The starting design was a 119-residue nanobody modelled against a transposase IS200-like domain-containing protein from the PVC group.

Target sequence: MSRKPRIEYRGAVYHVMNRGDRGGKTCKDKLDYELFLSAMDEVCERTGWRLHAYVLLPNHFHWLLETPEANLVLGMKWFLGAYSQRFNARHGQRGHVFQGRYKAVVIESDSGAYFETVSTFPVLARA

Starting nanobody: QVQLVESGGGLVQAGGSLRLSCAASGSIDRIVRAGWYRQAPGKQRELVATINDDGSITYADSVKGRFTISRDNAKNTVYLQMNSLKPEDTAVYYCRHIIQQGDAYFMYWGQGTQVTVSS

Folding the sequences together gives this model.
Amino acid sequence: MSRKPRIEYRGAVYHVMNRGDRGGKTCKDKLDYELFLSAMDEVCERTGWRLHAYVLLPNHFHWLLETPEANLVLGMKWFLGAYSQRFNARHGQRGHVFQGRYKAVVIESDSGAYFETVSTFPVLARA
Amino acid sequence: QVQLVESGGGLVQAGGSLRLSCAASGSIDRIVRAGWYRQAPGKQRELVATINDDGSITYADSVKGRFTISRDNAKNTVYLQMNSLKPEDTAVYYCRHIIQQGDAYFMYWGQGTQVTVSS
Repeated sequence: MSRKPRIEYRGAVYHVMNRGDRGGKTCKDKLDYELFLSAMDEVCERTGWRLHAYVLLPNHFHWLLETPEANLVLGMKWFLGAYSQRFNARHGQRGHVFQGRYKAVVIESDSGAYFETVSTFPVLARA
Repeated sequence: QVQLVESGGGLVQAGGSLRLSCAASGSIDRIVRAGWYRQAPGKQRELVATINDDGSITYADSVKGRFTISRDNAKNTVYLQMNSLKPEDTAVYYCRHIIQQGDAYFMYWGQGTQVTVSS
């Protein structure tokens, strides 16, 4: 069966998650976290993305992401590719850093629910 | 968990000064990056200043030379000294930190504090 297309529209808000290939670490040390954060800053500049909240863990990450333009797929391709290249170059390795299909679940984003979601996301995402 | 609470906002005449504080409480191993953002009515939230745990600082061009970010790690408090205020500085100011808790990095926002600069 073909996989379903991603839902993209202007102003969409997502819970995005991906994890390391075969459960491996995506950030092995403090410098990897700095590279990860730097790549997140860059993708936001390139796409107009707004990261409202996030949790970065050694082997996976969670974002509360808003896409003012309908560019989730484009930005995710860039981000996962850019970080993977930098990670592999730093660690002298090749191959996949992330599992192949990231998770992106659309979240209802009316104004009241939005502020509550941002406030509680760090706790909820960790669960 | 972690709470960020801003204080120090208010009404001030152009040319005046204000000092904003952001007190962080809860489970905090390290404030990896501290920052101030602002949002004026009808505009997008924009960066004002950041300070990293290595001491490196970034300012928005519009506030360079007028605003100073600093941190007091003993109190888990971050400050924004705002001098030579202009009416275009009118906004809700939010602190936003990247905080390490154990082996995880979290982003937290404060509730915001209103700054109004009258001409």

Numbering is sequential along each chain, with no antibody scheme applied. All structures and binding effects here were predicted computationally, and none was measured.

The nanobody's CDR3 lay along a target strand, with Tyr105 and Met107 making backbone hydrogen bonds to target Leu56 and Tyr54, respectively. Binder Ile98 and Tyr105 reached the target helix carrying Tyr33 and Leu37, while Phe106 and Tyr108 met target Pro122. Outside CDR3, binder Arg33 formed a salt bridge with target Asp41, and framework Trp109 hydrogen-bonded to the backbone of target His52.

## Round 1: position 105

Tyr105→Phe was expected to reduce affinity sharply. The tyrosine had rested against target Tyr33, Leu37 and Leu56, whereas the variant could not be placed reliably. Only a hydroxyl was removed, and the contacts do not explain so large an effect.

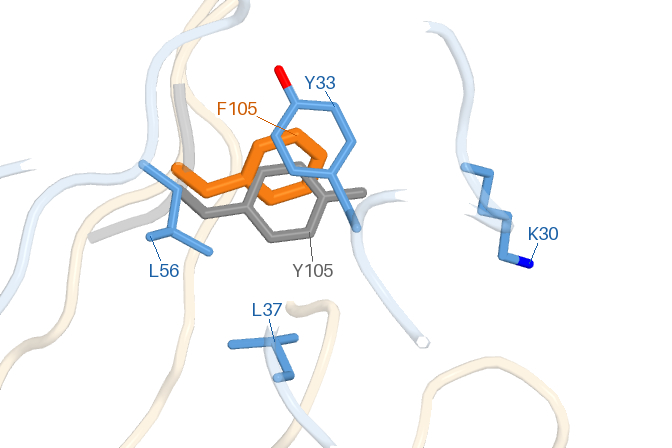
Tyr105→Phe, with the old side chain in gray, the new one in orange, and target Lys30, Tyr33, Leu37 and Leu56 in blue. Each close-up shows one of several predicted models, with close polar atoms joined by dashes; the discussion ignores those that don't recur across predictions.

## Round 2: positions 30, 33 and 106

Arg30→Lys/Arg33→Gln/Phe106→Asp was predicted to be highly damaging, and no dependable pose emerged. Lysine kept a positive charge where Arg30 had sat near target Lys30, glutamine could not form the salt bridge to target Asp41, and aspartate replaced a ring touching target Val55, Pro122 and Arg126. Either of the latter changes could plausibly have hurt.

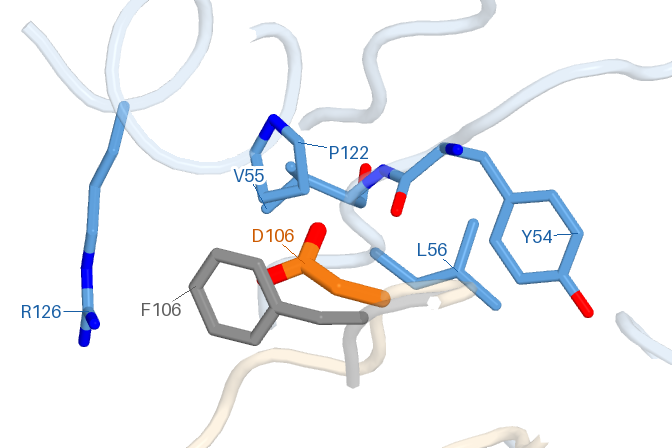
Phe106→Asp laid onto the parent's pose, near target Val55, Pro122 and Arg126.

## Round 3: positions 33, 98 and 105

The Arg33→Pro/Ile98→Thr/Tyr105→Gly variant was expected to be a far weaker binder. It gave up the partner for target Asp41 and much of the nonpolar surface covering target Tyr33, Leu37 and Tyr54, and its placement was uncertain. Proline and glycine may also have disturbed the loops.

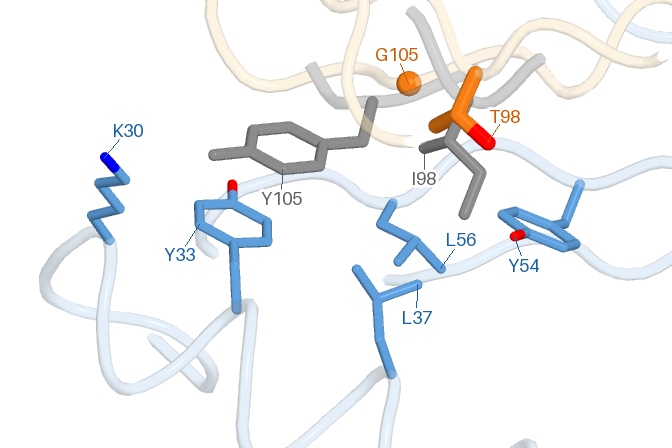
Tyr105→Gly and Ile98→Thr laid onto the parent's pose, with target Tyr33, Leu37, Tyr54 and Leu56.

## Round 4: position 101

Gln101→Leu was predicted to be tolerated, without a gain. Glutamine had only grazed target Arg126 and leucine found no lasting partner, suggesting that little depended on this side chain. The starting design remained the parent sequence.

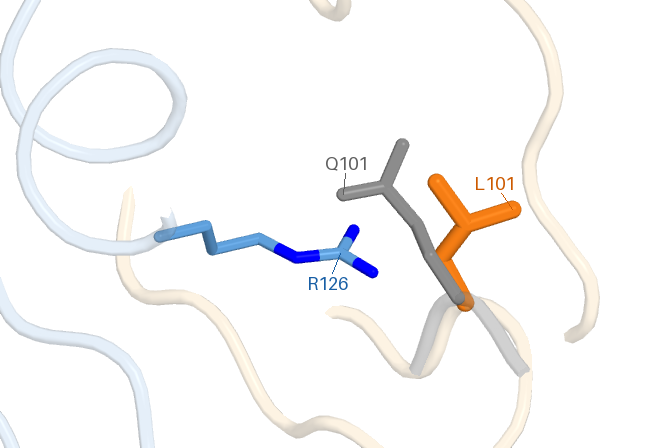
Gln101→Leu with target Arg126.

## Round 5: position 107

For Met107→Trp, the predicted effect was strongly negative. Methionine had fitted against target His52, Ala53 and Tyr54, but tryptophan yielded no convincing complex. A rigid indole was probably too bulky for a site that suited a slender, flexible chain.

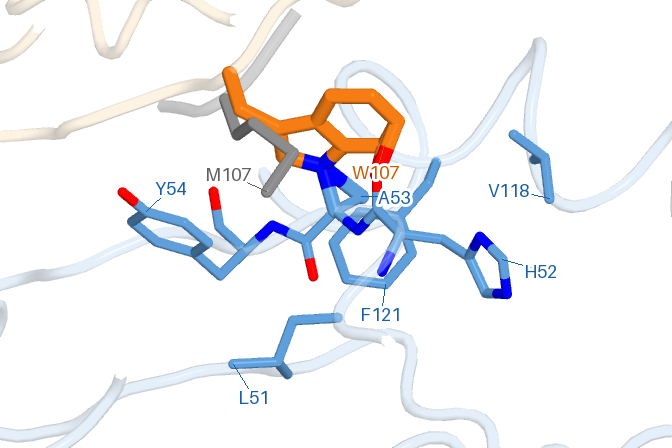
Met107→Trp among target His52, Ala53, Tyr54, Val118 and Phe121.

## Round 6: position 105

With Tyr105→Val, the nanobody was predicted to bind more weakly. Valine preserved the backbone bond to target Leu56 and the packing against Tyr33 and Leu56, but fell short of Leu37. That missing hydrophobic contact may account for the decline.

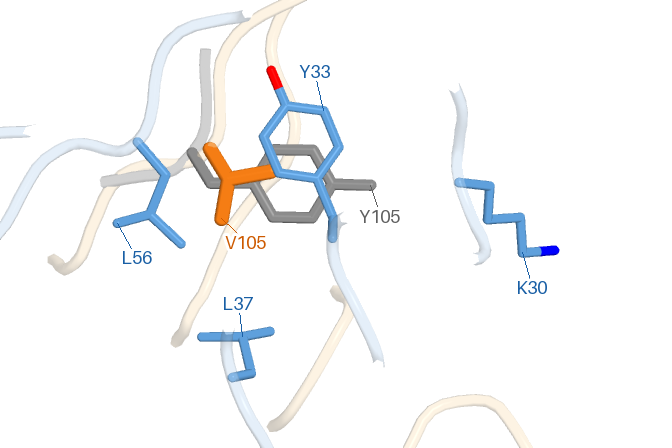
Tyr105→Val beside target Lys30, Tyr33, Leu37 and Leu56.

## Round 7: position 105

Tyr105→Trp was expected to enhance affinity, and this variant became the parent sequence. Tryptophan retained target Tyr33, Leu37 and the backbone bond to Leu56, while trading packing against Leu56 for Lys30 and Glu34. The broader ring apparently covered the helix better. Like tyrosine, it combines an aromatic face with a hydrogen-bond donor, though no bond from that donor was identified.

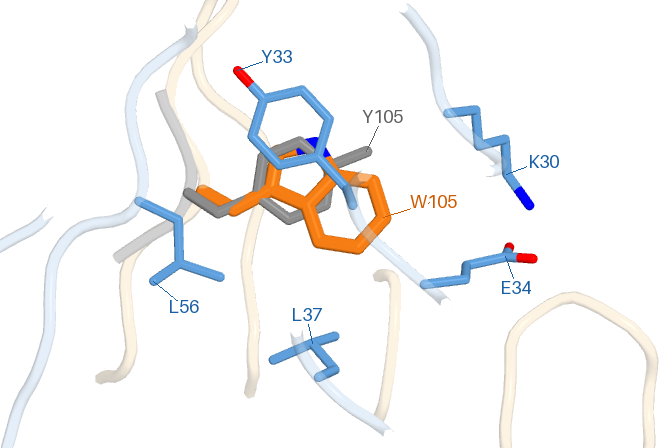
Tyr105→Trp beside target Lys30, Tyr33, Glu34, Leu37 and Leu56.

## Round 8: positions 30, 53 and 105

Arg30→Asp/Asp53→Glu/Trp105→Asn left predicted affinity about level with the new parent sequence and was not kept. In the parent, target Lys30 lay near the like-charged Arg30 and formed a salt bridge with binder Asp53. Neither replacement engaged the target steadily. Asn105 left the helix to lie against target Tyr54 and pair with its backbone. Because the binding pose changed, this says little about asparagine in the original site.

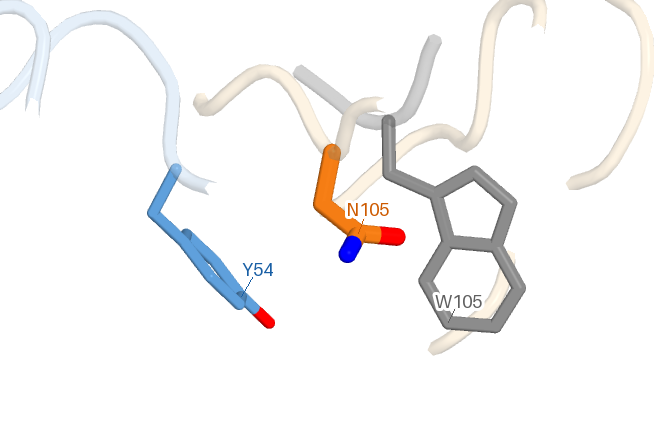
Trp105→Asn near target Tyr54, with the old binder laid onto the new pose.

## Round 9: positions 104, 105 and 107

A large drop in affinity was expected from Ala104→Tyr/Trp105→Tyr/Met107→Trp. The variant, which had no reliable pose, enlarged the residue touching target Leu57, reversed the round 7 substitution and again put tryptophan where methionine had met the target strand. Round 5 suggests that Met107→Trp could have sufficed.

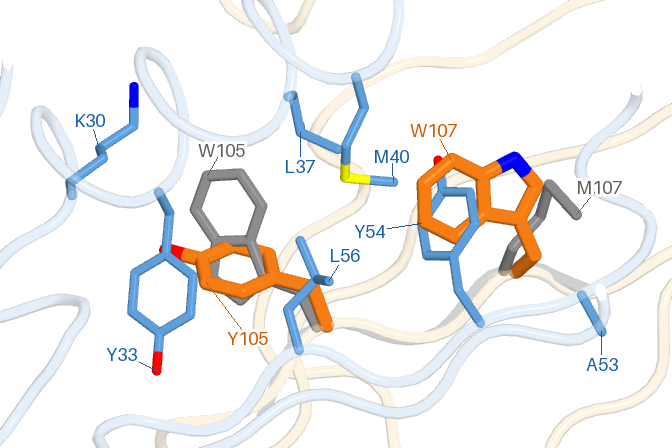
Trp105→Tyr and Met107→Trp laid onto the parent's pose, with target Tyr33, Leu37, Ala53 and Tyr54.

## Round 10: positions 96, 104 and 108

The predicted effect of Arg96→Lys/Ala104→Leu/Tyr108→Asp was roughly neutral, so the parent sequence stayed. Leu104 touched target Val55 as well as Leu57. Meanwhile, position 96 lost its faint contact with target Tyr54, and both position 108 and Phe106 came away from target Pro122. Gains and losses may have cancelled.

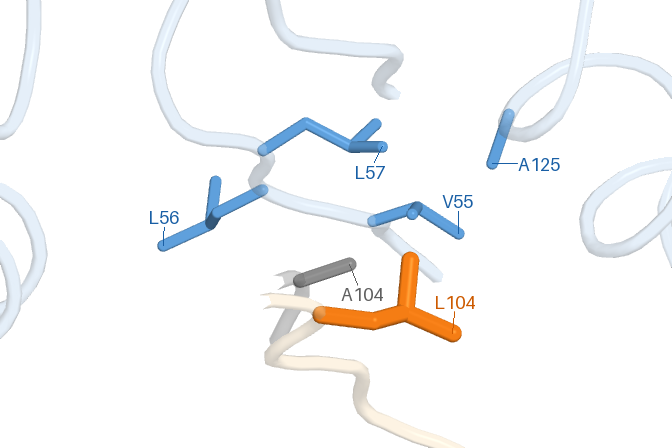
Ala104→Leu with target Val55, Leu56, Leu57 and Ala125.

## Round 11: position 98

Ile98→Asn was expected to give a weaker binder. Isoleucine had leaned on target Leu37, whereas asparagine lay against target Tyr54 and hydrogen-bonded to it. Trp105 also gained packing with target Leu56. These additions presumably did not repay the lost hydrophobic contact and the cost of taking an amide out of water.

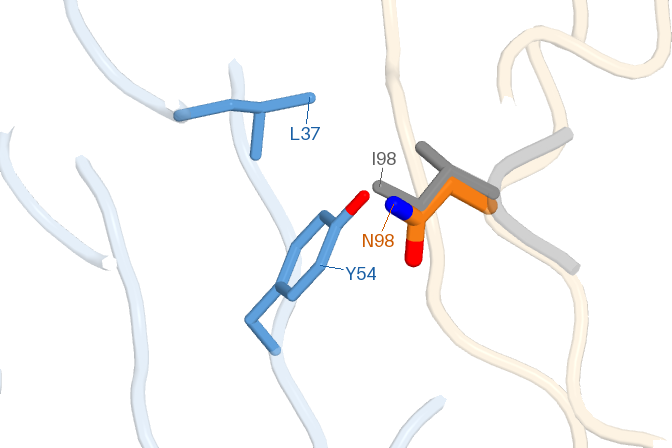
Ile98→Asn with target Leu37 and Tyr54.

## Round 12: position 104

Ala104→Lys was predicted to be severely damaging. Alanine had contacted target Leu57, and the lysine variant had no well-defined placement. Since leucine was accommodated in round 10, albeit with other substitutions, charge beside a nonpolar patch seems a likelier cause than size alone.

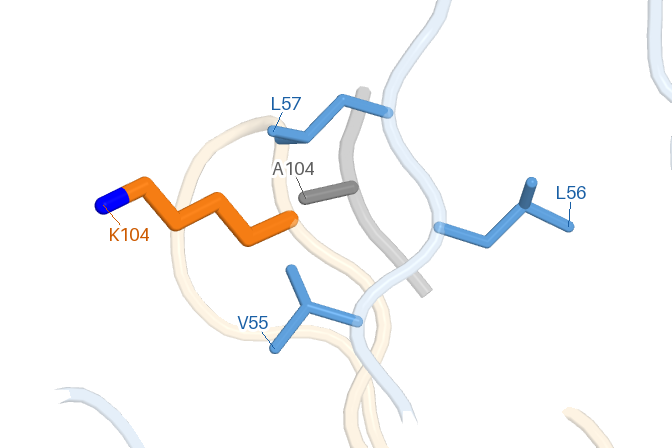
Ala104→Lys next to target Val55, Leu56 and Leu57.

## Round 13: position 96

The Arg96→Gly variant was predicted to bind much more weakly. A marginal contact with target Tyr54 disappeared, and binder Met107 lost touch with target His52. These small changes hardly explain the result, so a long side chain here may support CDR3's shape, as lysine could have done in round 10.

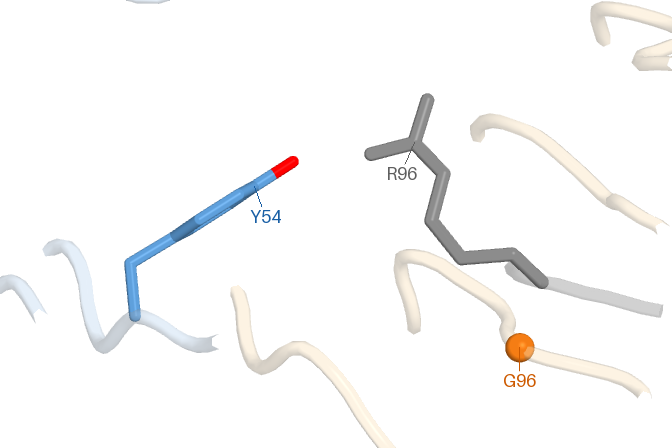
Arg96→Gly with target Tyr54.

## Round 14: positions 98, 104 and 106

Ile98→Phe/Ala104→Glu/Phe106→Leu was expected to reduce affinity greatly. Judged from the parent, since the variant gave no trustworthy complex, it added bulk by target Leu37, a charge by Leu57 and a smaller side chain over Val55 and Pro122. The charge echoes round 12, but no single substitution can be blamed.

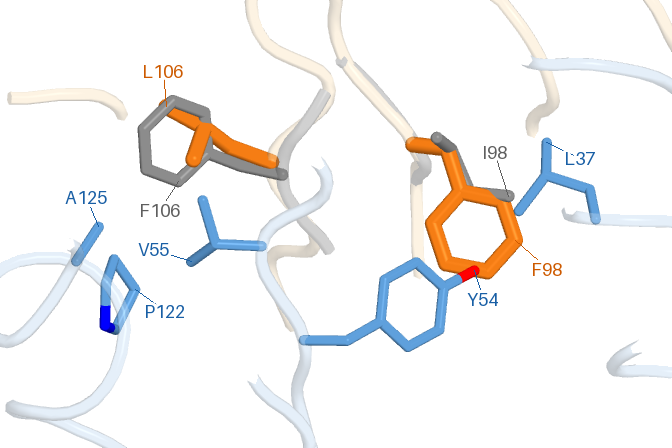
Ile98→Phe and Phe106→Leu laid onto the parent's pose, with target Leu37, Tyr54, Val55 and Pro122.

## Round 15: positions 103, 106 and 108

Asp103→Glu/Phe106→Met/Tyr108→Ile was predicted to be advantageous, and all three joined Trp105 in the parent sequence. Glu103 kept the backbone hydrogen bond with target Tyr33 and the contact with Pro58, while Met106 still covered target Val55 and Pro122. Ile108 only brushed Pro122, and Ala104 lost target Leu57. The longer glutamate or flexible methionine may have fitted better, but the contacts offer no clear explanation.

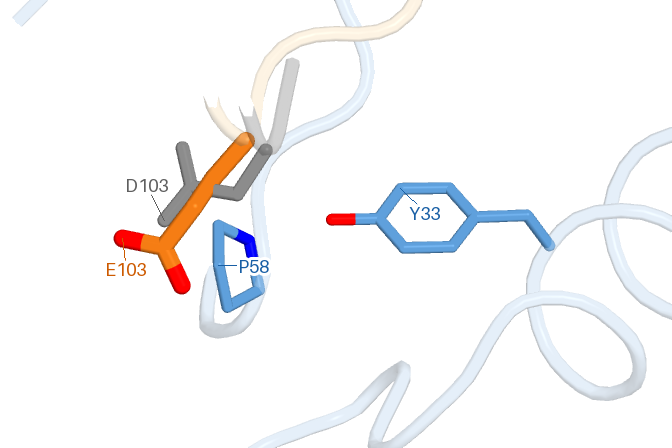
Asp103→Glu with target Tyr33 and Pro58.

## Round 16: positions 103, 105 and 108

Glu103→Gln/Trp105→Phe/Ile108→Val had a strongly negative predicted effect, with no credible pose. It removed a charge near target Tyr33 and Pro58, shrank the ring against the helix and trimmed a marginal contact residue. Round 1 makes phenylalanine the leading suspect, though it was not isolated here.

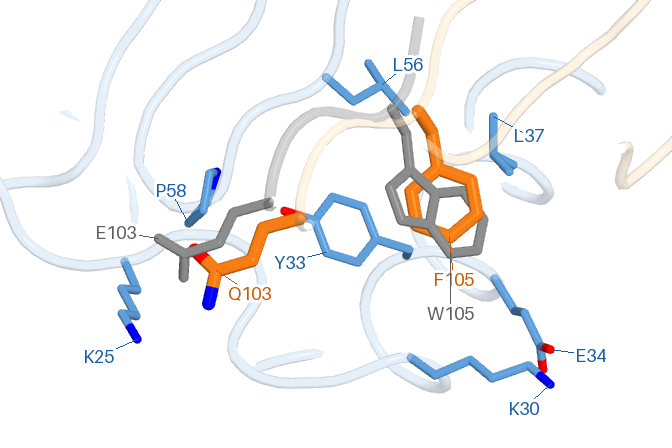
Trp105→Phe and Glu103→Gln with target Lys30, Tyr33, Glu34, Leu37 and Pro58.

## The resulting design

The best design came from round 15 and carried Asp103→Glu/Tyr105→Trp/Phe106→Met/Tyr108→Ile. It was predicted to bind far more tightly than the start, through a confidently modelled interface. Binder Asp53 paired with target Lys30 and binder Gln101 hydrogen-bonded to target Arg126, while the original Arg33 salt bridge was absent.

Final nanobody: QVQLVESGGGLVQAGGSLRLSCAASGSIDRIVRAGWYRQAPGKQRELVATINDDGSITYADSVKGRFTISRDNAKNTVYLQMNSLKPEDTAVYYCRHIIQQGEAWMMIWGQGTQVTVSS

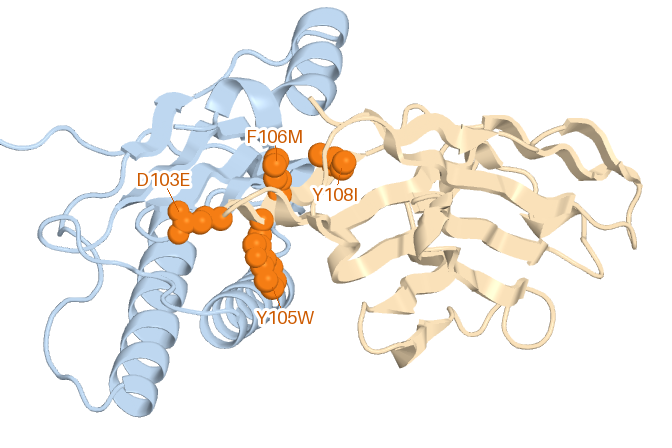
The final complex, with the target in pale blue, the binder in pale orange and side chains changed from the start as orange spheres.

For this target, the predictions favor a CDR3 whose positions 105 and 107 pair with the backbone of target Leu56 and Tyr54, surrounded by mostly nonpolar packing. On the binder, that means tryptophan at 105 against the helix, slender methionine at 107, hydrophobic isoleucine at 98 and a nonpolar residue at 106 over target Val55 and Pro122. Glu103, Met106 and Ile108 are supported only as a set. In this pose, the predictions argue against phenylalanine or valine at 105, tryptophan at 107, asparagine at 98, glycine at 96, and lysine, or perhaps any charge, at 104.